Designing a nanobody against a PROP1-like PPR domain-containing protein

Target, a PROP1-like PPR domain-containing protein from fabids (possibly a single domain): MAMASSANKKKPKNNQTPESQFSCNLNFYSKSKDLHSAISLYDTALSQSTRLNQHHFNTLLYLCSISLNDPSTKDLSLRYGFRVFDHMVSNGIKTQ

Starting nanobody, numbered sequentially like the target: DVQLQASGGGSVQAGGSLRLSCVASQNIFRTEAAGWYRQVPGSQRERVALIFSDYTQYAGSVEGRFTISRDNAKNSIYLQMNNLKPEDSAVYYCRAPFNGLYWGQGTQVTVSS

A model of the two together, with the target as the first chain:
Amino acid sequence: MAMASSANKKKPKNNQTPESQFSCNLNFYSKSKDLHSAISLYDTALSQSTRLNQHHFNTLLYLCSISLNDPSTKDLSLRYGFRVFDHMVSNGIKTQ
Amino acid sequence: DVQLQASGGGSVQAGGSLRLSCVASQNIFRTEAAGWYRQVPGSQRERVALIFSDYTQYAGSVEGRFTISRDNAKNSIYLQMNNLKPEDSAVYYCRAPFNGLYWGQGTQVTVSS
């Protein structure tokens, strides 16, 4: 698998599971404050029914929260902040 | 481990008010997201209110009557419930992002007509 970003010169390992690759890419986008790429990654995971864990939700919510300070990402941050939170809580209901 | 403890429930007559509190054992407001949920026995938990940064969302059945707020200095969120109705009777729970998801016992709200 190849990343198109010029900020990342290394390709992800191609022997990773989809869940492991999601974590790797998400951590990279979070460090670089790349909300648009993180959101694209999240939407793709939803369409593929990829299970997310608590670390994934925490990372997405954090990235949304710090992206509220930039007017160019504020509306997207709000929309996905609420959406990701709802998803996180729905995911936890099964663990009674 | 981070824990969330909801409190402030009780019995009240219809039309009355209650203020629920939810305190965290650690600073969990880095993401500034949290929510209130409620459950009547035999039903699924219902989303009541969400806060994310300075923005809020409410269930239609409580909009205009309930207000969620956050006090970062106290690691707390609140739910001000005004003009309470018998259908608001439930166990109320709070949630925030952190390690170890646990609903806890919640706090009982009982509204008598």

All structures and effects on binding here were computed from predictions of the interface, and none was measured.

1. Given p.Leu50Phe and p.Tyr55Trp, both in CDR2, the model expected weaker binding than for the starting design. Phe50 lay against the target's Phe82 and Phe85, just as leucine had. Tyr55 had hydrogen-bonded to the target's Lys74 and rested against Lys74, Leu78 and Phe82, but tryptophan kept only Leu78. Its wider ring may have fitted poorly, though the two changes were not separated. Neither was kept.

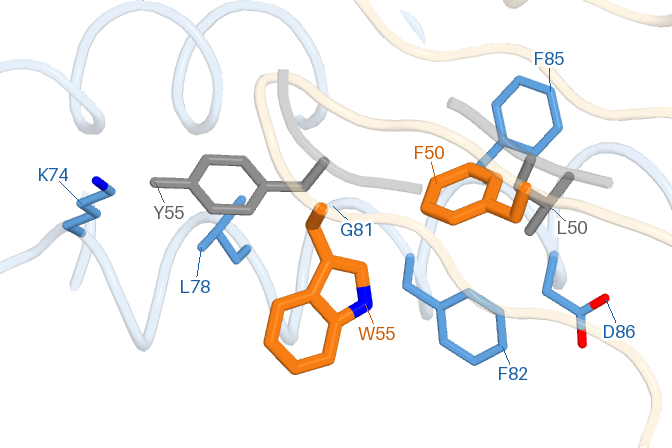
Changes p.Leu50Phe and p.Tyr55Trp near target Lys74, Leu78, Phe82 and Phe85, with old side chains gray, new ones orange and target residues blue. Each close-up shows one of several predicted models, with close polar atoms joined by dashes; the discussion ignores those that don't recur across predictions.

2. The binder received p.Gly35Thr in CDR1 and p.Arg95Tyr in CDR3, and the predicted outcome was a decline. Gly35 had only grazed the target's Phe85, and Arg95 its Phe85 and Val89. Both replacements settled against Phe85, with tyrosine also covering Met88 and Val89, while the binder's framework Tyr37 lost Phe85. The added contact brought no benefit, and the starting design stayed.

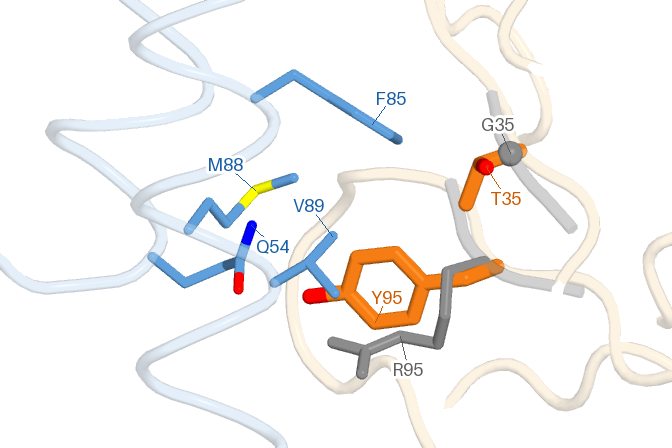
Changes p.Gly35Thr and p.Arg95Tyr beside target Phe85, Met88 and Val89.

3. Adding p.Gly35Ala and p.Phe52Leu was predicted to make little difference. Alanine's methyl group reached the target's Phe85, which the binder's Tyr37 again left. In CDR2, Phe52 had spanned target Cys64, Ser65, Leu68, Leu78, Gly81 and Phe82, whereas leucine held only Ser65, Leu68 and Gly81. A smaller hydrophobic residue seemed tolerable there, unless alanine offset a loss. The pair was not retained.

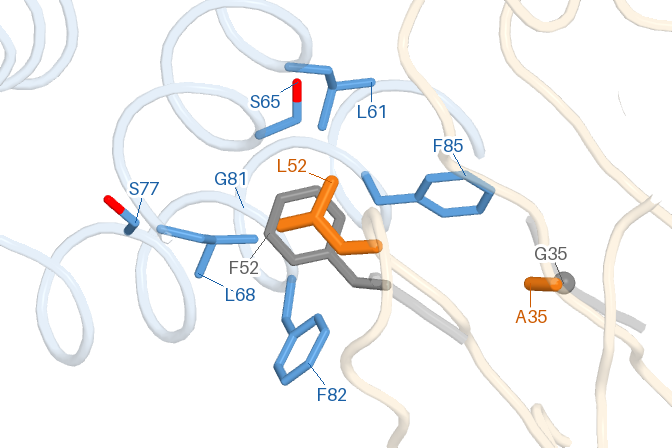
Changes p.Gly35Ala and p.Phe52Leu with target Ser65, Leu68, Gly81, Phe82 and Phe85.

4. Together, p.Glu32Leu in CDR1 and p.Arg95Val were a predicted gain for binding. Glu32 had no consistent partner, while leucine met the target's Ser65. Valine sat against the target's Val89, which arginine had only brushed. The binder's Phe98 gained a backbone hydrogen bond to target Asn58, and its Leu101 gained Met88 and Val89, although Tyr37 lost Phe85. Replacing long, charged side chains with nonpolar ones plausibly helped CDR1 and CDR3 settle onto the helices. This became the best design so far.

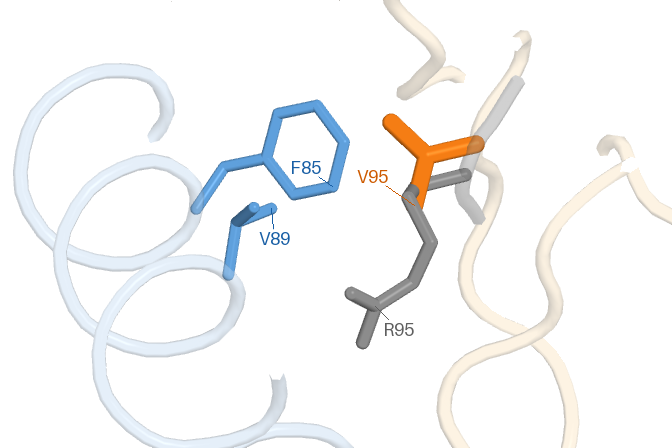
Change p.Arg95Val next to target Phe85 and Val89.

5. For p.Gln57Leu in CDR2 and p.Leu101Ile in CDR3, the binding outlook was likely negative against that new best. Leu57 stayed on the target's Phe82, like glutamine. Ile101 preserved the contacts with target Met88 and Val89 and added a backbone hydrogen bond to target Thr95. The binder's Val95 gained Phe85, and its Thr31 lost Leu61. These shifts did not clearly explain the decline, and both changes were dropped.

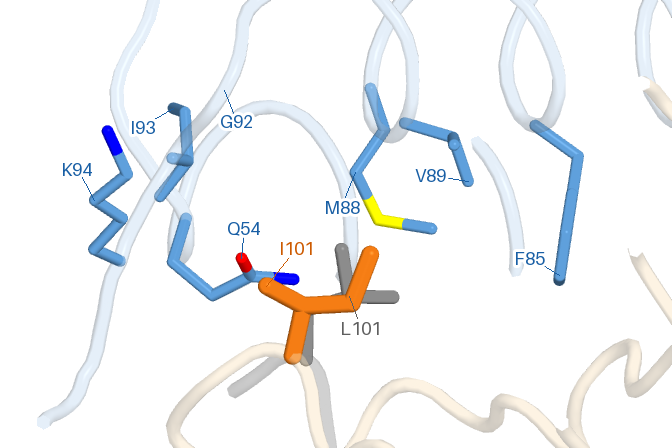
Change p.Leu101Ile near target Met88, Val89 and Gly92.

6. With p.Gly35Arg and p.Leu50Tyr, the model expected greatly diminished binding. Arg35 lay against the target's Phe85 and formed a salt bridge with Asp86. Tyr50 kept leucine's partners, Phe82 and Phe85, and hydrogen-bonded to the backbone of target Gly81. However, the binder's Phe52 and Tyr55 both lost Phe82. The added bulk may have disturbed the seating of CDR2 by more than the new polar bonds could repay. The pair was discarded.

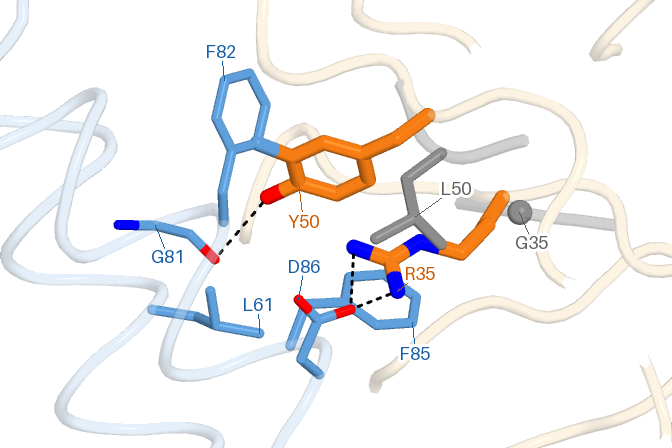
Changes p.Gly35Arg and p.Leu50Tyr around target Gly81, Phe82, Phe85 and Asp86.

7. The next changes were p.Gly35Tyr and p.Leu50Ile, and the computed result was a large decline. Tyr35 pressed on the target's Phe85, and Ile50 had the same partners as leucine. Farther off, the binder's Thr31 lost target Leu61 and its Leu101 lost Val89. Both variants with a large residue at 35 had fared very poorly, suggesting little room opposite Phe85, although each also altered position 50. Neither change was carried forward.

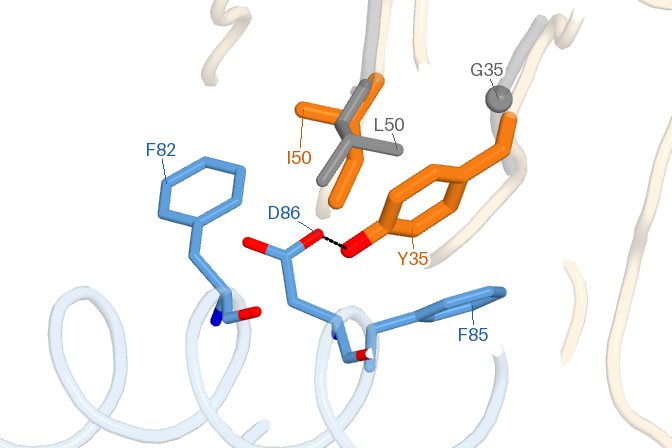
Changes p.Gly35Tyr and p.Leu50Ile facing target Phe82, Phe85 and Asp86.

8. Introducing p.Leu50Tyr and p.Leu101His left predicted binding about the same. Tyr50 again contacted the target's Phe82 and Phe85. Histidine gave up Leu101's hold on target Met88 and Val89, and the binder's Phe98 lost its hydrogen bond to Asn58, at surprisingly little net cost. Tyr50 being tolerated here pointed to Arg35, or its pairing with tyrosine, as the trouble in variant 6. The best design so far stood.

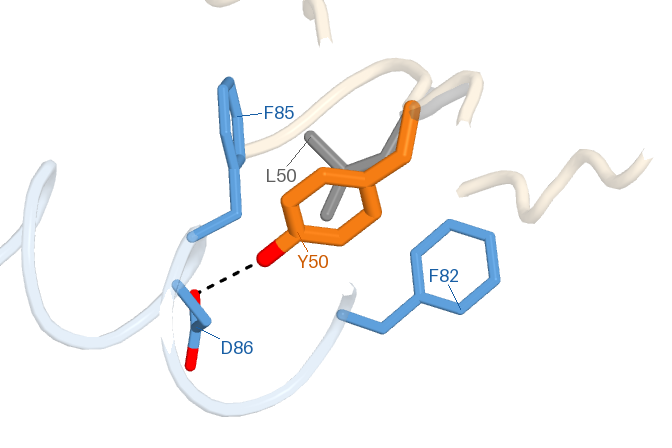
Change p.Leu50Tyr beside target Phe82, Phe85 and Asp86.

9. On its own, p.Gln57Lys was roughly binding-neutral in the prediction. Lysine leaned on the target's Phe82 as glutamine had. Both have methylene groups that can rest against a ring, so the chemistry of the tip may have mattered little. Glutamine stayed.

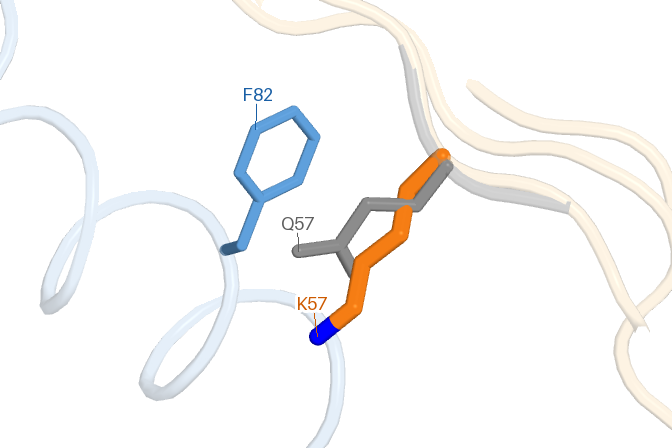
Change p.Gln57Lys next to target Phe82.

10. For p.Arg30Ile in CDR1 and p.Thr56Arg in CDR2, the outlook was likely neutral. Arg30 had only skimmed the target's Tyr62 and Ser65, and isoleucine made no lasting contact. Position 56 remained at the fringe of target Phe82 with either residue. Both sites appeared too peripheral to matter much, and neither change was kept.

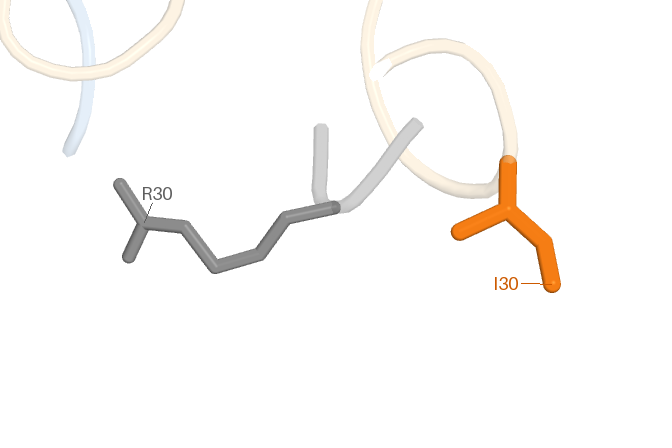
Change p.Arg30Ile, with the old binder laid onto the new pose and no target residue close enough to draw.

11. Given p.Gln57Ser and the reversion p.Val95Arg, the model expected poorer binding. Ser57 still touched the target's Phe82, and Arg95 its Val89. The binder's Tyr37 regained Phe85, but Thr31 lost target Leu61, Tyr55 lost Phe82 and Leu101 lost Met88. Along with variants 2 and 4, this suggested that a compact nonpolar residue suited position 95, though serine could have shared the blame. Gln57 and Val95 remained.

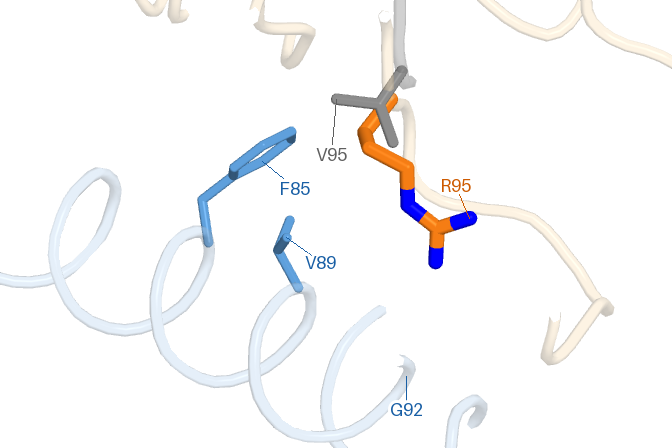
Change p.Val95Arg near target Phe85, Val89 and Gly92.

12. The binder was given p.Tyr55Val and p.Leu101Tyr, and predicted binding fell. Like tryptophan earlier, Val55 kept only the target's Leu78, losing Lys74 and Phe82. Tyr101 held target Met88 but traded Val89 for Gln54, and the binder's Thr31 lost Leu61. Valine was probably too short to cover the surface that tyrosine's ring had, but either change could have contributed. Both were set aside.

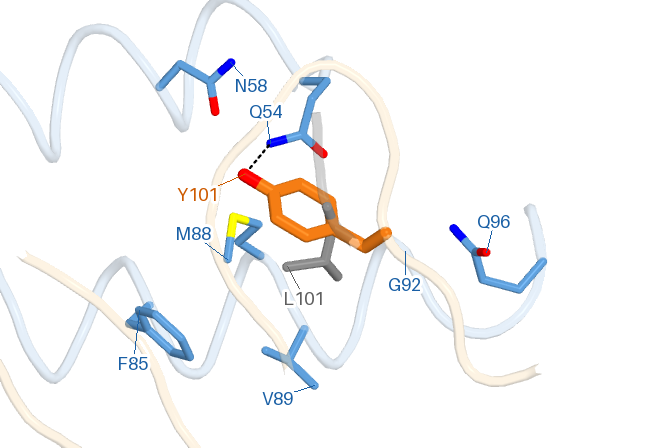
Change p.Leu101Tyr among target Gln54, Met88 and Val89.

13. Adding p.Thr31Phe in CDR1 and p.Gln57Met was expected to leave binding much as it was. Thr31 had rested against the target's Leu61 and Tyr62, while phenylalanine found no stable partner. Met57 kept target Phe82, and the binder's Val95 gained Phe85. The Thr31 contacts therefore looked dispensable, making their loss a doubtful explanation for earlier declines. The pair was not adopted.

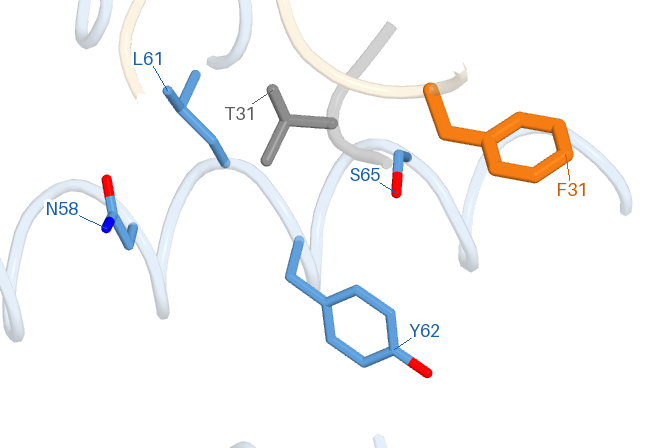
Change p.Thr31Phe near target Leu61, Tyr62 and Ser65.

14. Alone, p.Leu50Glu was a computed gain for binding. Glutamate kept leucine's contacts with the target's Phe82 and Phe85, yet brought its negative charge close to target Asp86, which would normally be unfavorable. The binder's Arg47, the salt-bridge partner of Asp86, might have tempered that repulsion, but the contacts did not explain the improvement. Glu50 joined Leu32 and Val95 in the best design so far.

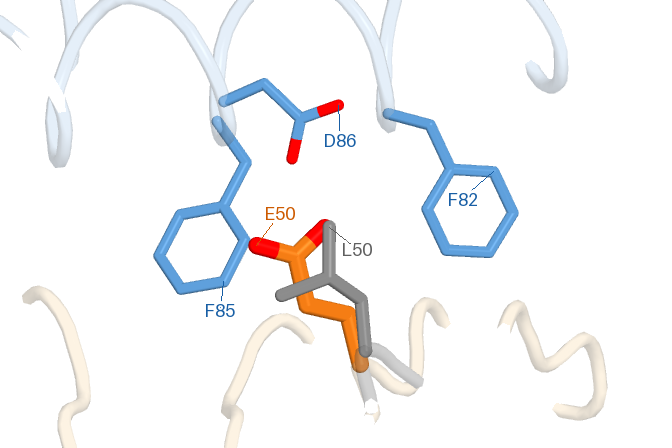
Change p.Leu50Glu with target Phe82, Phe85 and Asp86.

15. For p.Ser53Val in CDR2 and p.Gly100Asn in CDR3, the binding outlook was likely positive. Ser53 had hardly reached the target's Leu68, whereas valine nestled against both Ser65 and Leu68. Gly100 had grazed target Gln54, Asn58 and Met88, and asparagine grazed only Gln54. The binder's Leu32 took up Leu61 as Thr31 and Pro97 left it, Tyr55 gained Leu68, and framework Arg45 gained Ile93. Better nonpolar cover of Leu68 was a plausible reason, though valine was never tested alone. Both changes were carried forward.

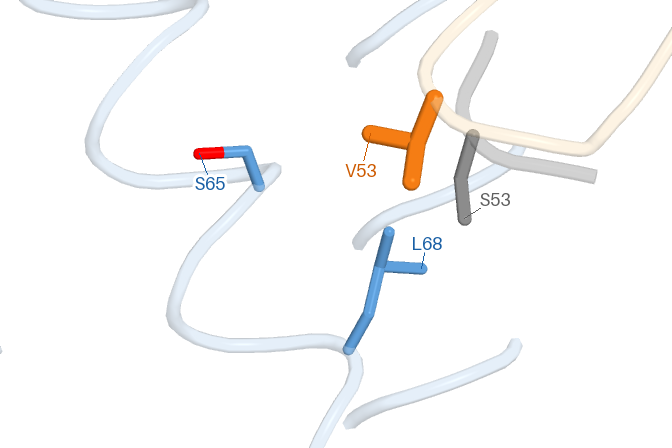
Change p.Ser53Val beside target Ser65 and Leu68.

16. With p.Tyr55Phe, the model expected essentially unaltered binding. Phenylalanine retained tyrosine's contacts with the target's Leu68, Lys74, Leu78 and Phe82, losing only the hydrogen bond to Lys74. This implied that the ring mattered more than the hydroxyl, consistent with tryptophan and valine having lost much of that packing. Tyrosine stayed.

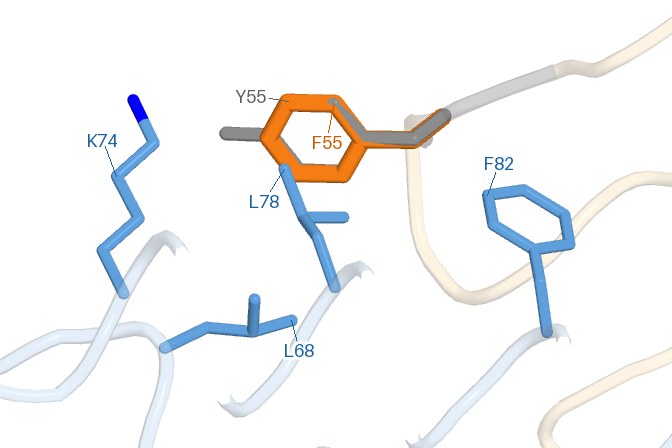
Change p.Tyr55Phe among target Leu68, Lys74, Leu78 and Phe82.

The best design overall was variant 15, carrying p.Glu32Leu, p.Leu50Glu, p.Ser53Val, p.Arg95Val and p.Gly100Asn. It was predicted to bind far better than the starting nanobody, with a confidently modelled interface.

Final sequence: DVQLQASGGGSVQAGGSLRLSCVASQNIFRTLAAGWYRQVPGSQRERVAEIFVDYTQYAGSVEGRFTISRDNAKNSIYLQMNNLKPEDSAVYYCVAPFNNLYWGQGTQVTVSS

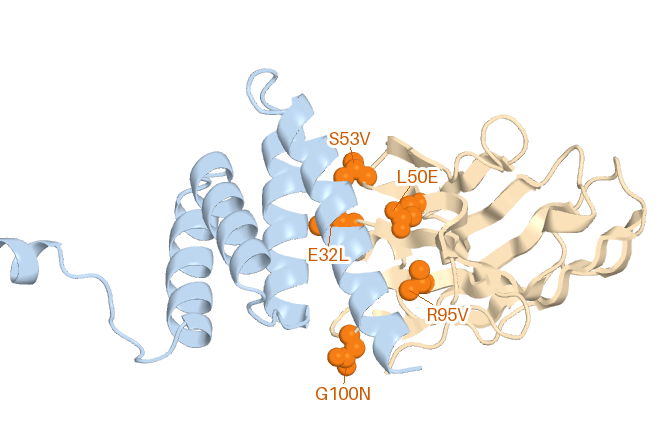
The whole final complex, with the target pale blue, the binder pale orange and side chains that differ from the start as orange spheres.

Overall, the predictions favored closely fitting, mostly nonpolar cover of the target's helices. In CDR2, Phe52 spanned the surface from target Leu61 to Phe82, though leucine was tolerated, and a tyrosine or phenylalanine ring at 55 covered Leu68, Lys74, Leu78 and Phe82. Aliphatic residues at binder positions 32, 53 and 95 appeared to suit target Leu61 and Ser65, Leu68, and Val89, respectively. The binder's Ala33, Tyr37, Pro97, Leu101 and Trp103 completed the cover from target Phe85 to Ile93.

Among polar features, the final model retained the salt bridge from binder Arg47 to target Asp86 and the backbone hydrogen bond from Phe98 to Asn58. Glutamate was favored at binder position 50 for unclear reasons, while 30, 31 and 56 seemed permissive and 57 accepted lysine or methionine. The predictions argued against anything larger than alanine at 35, tryptophan or valine at 55, and arginine or tyrosine at 95, although all of these warnings came from paired changes.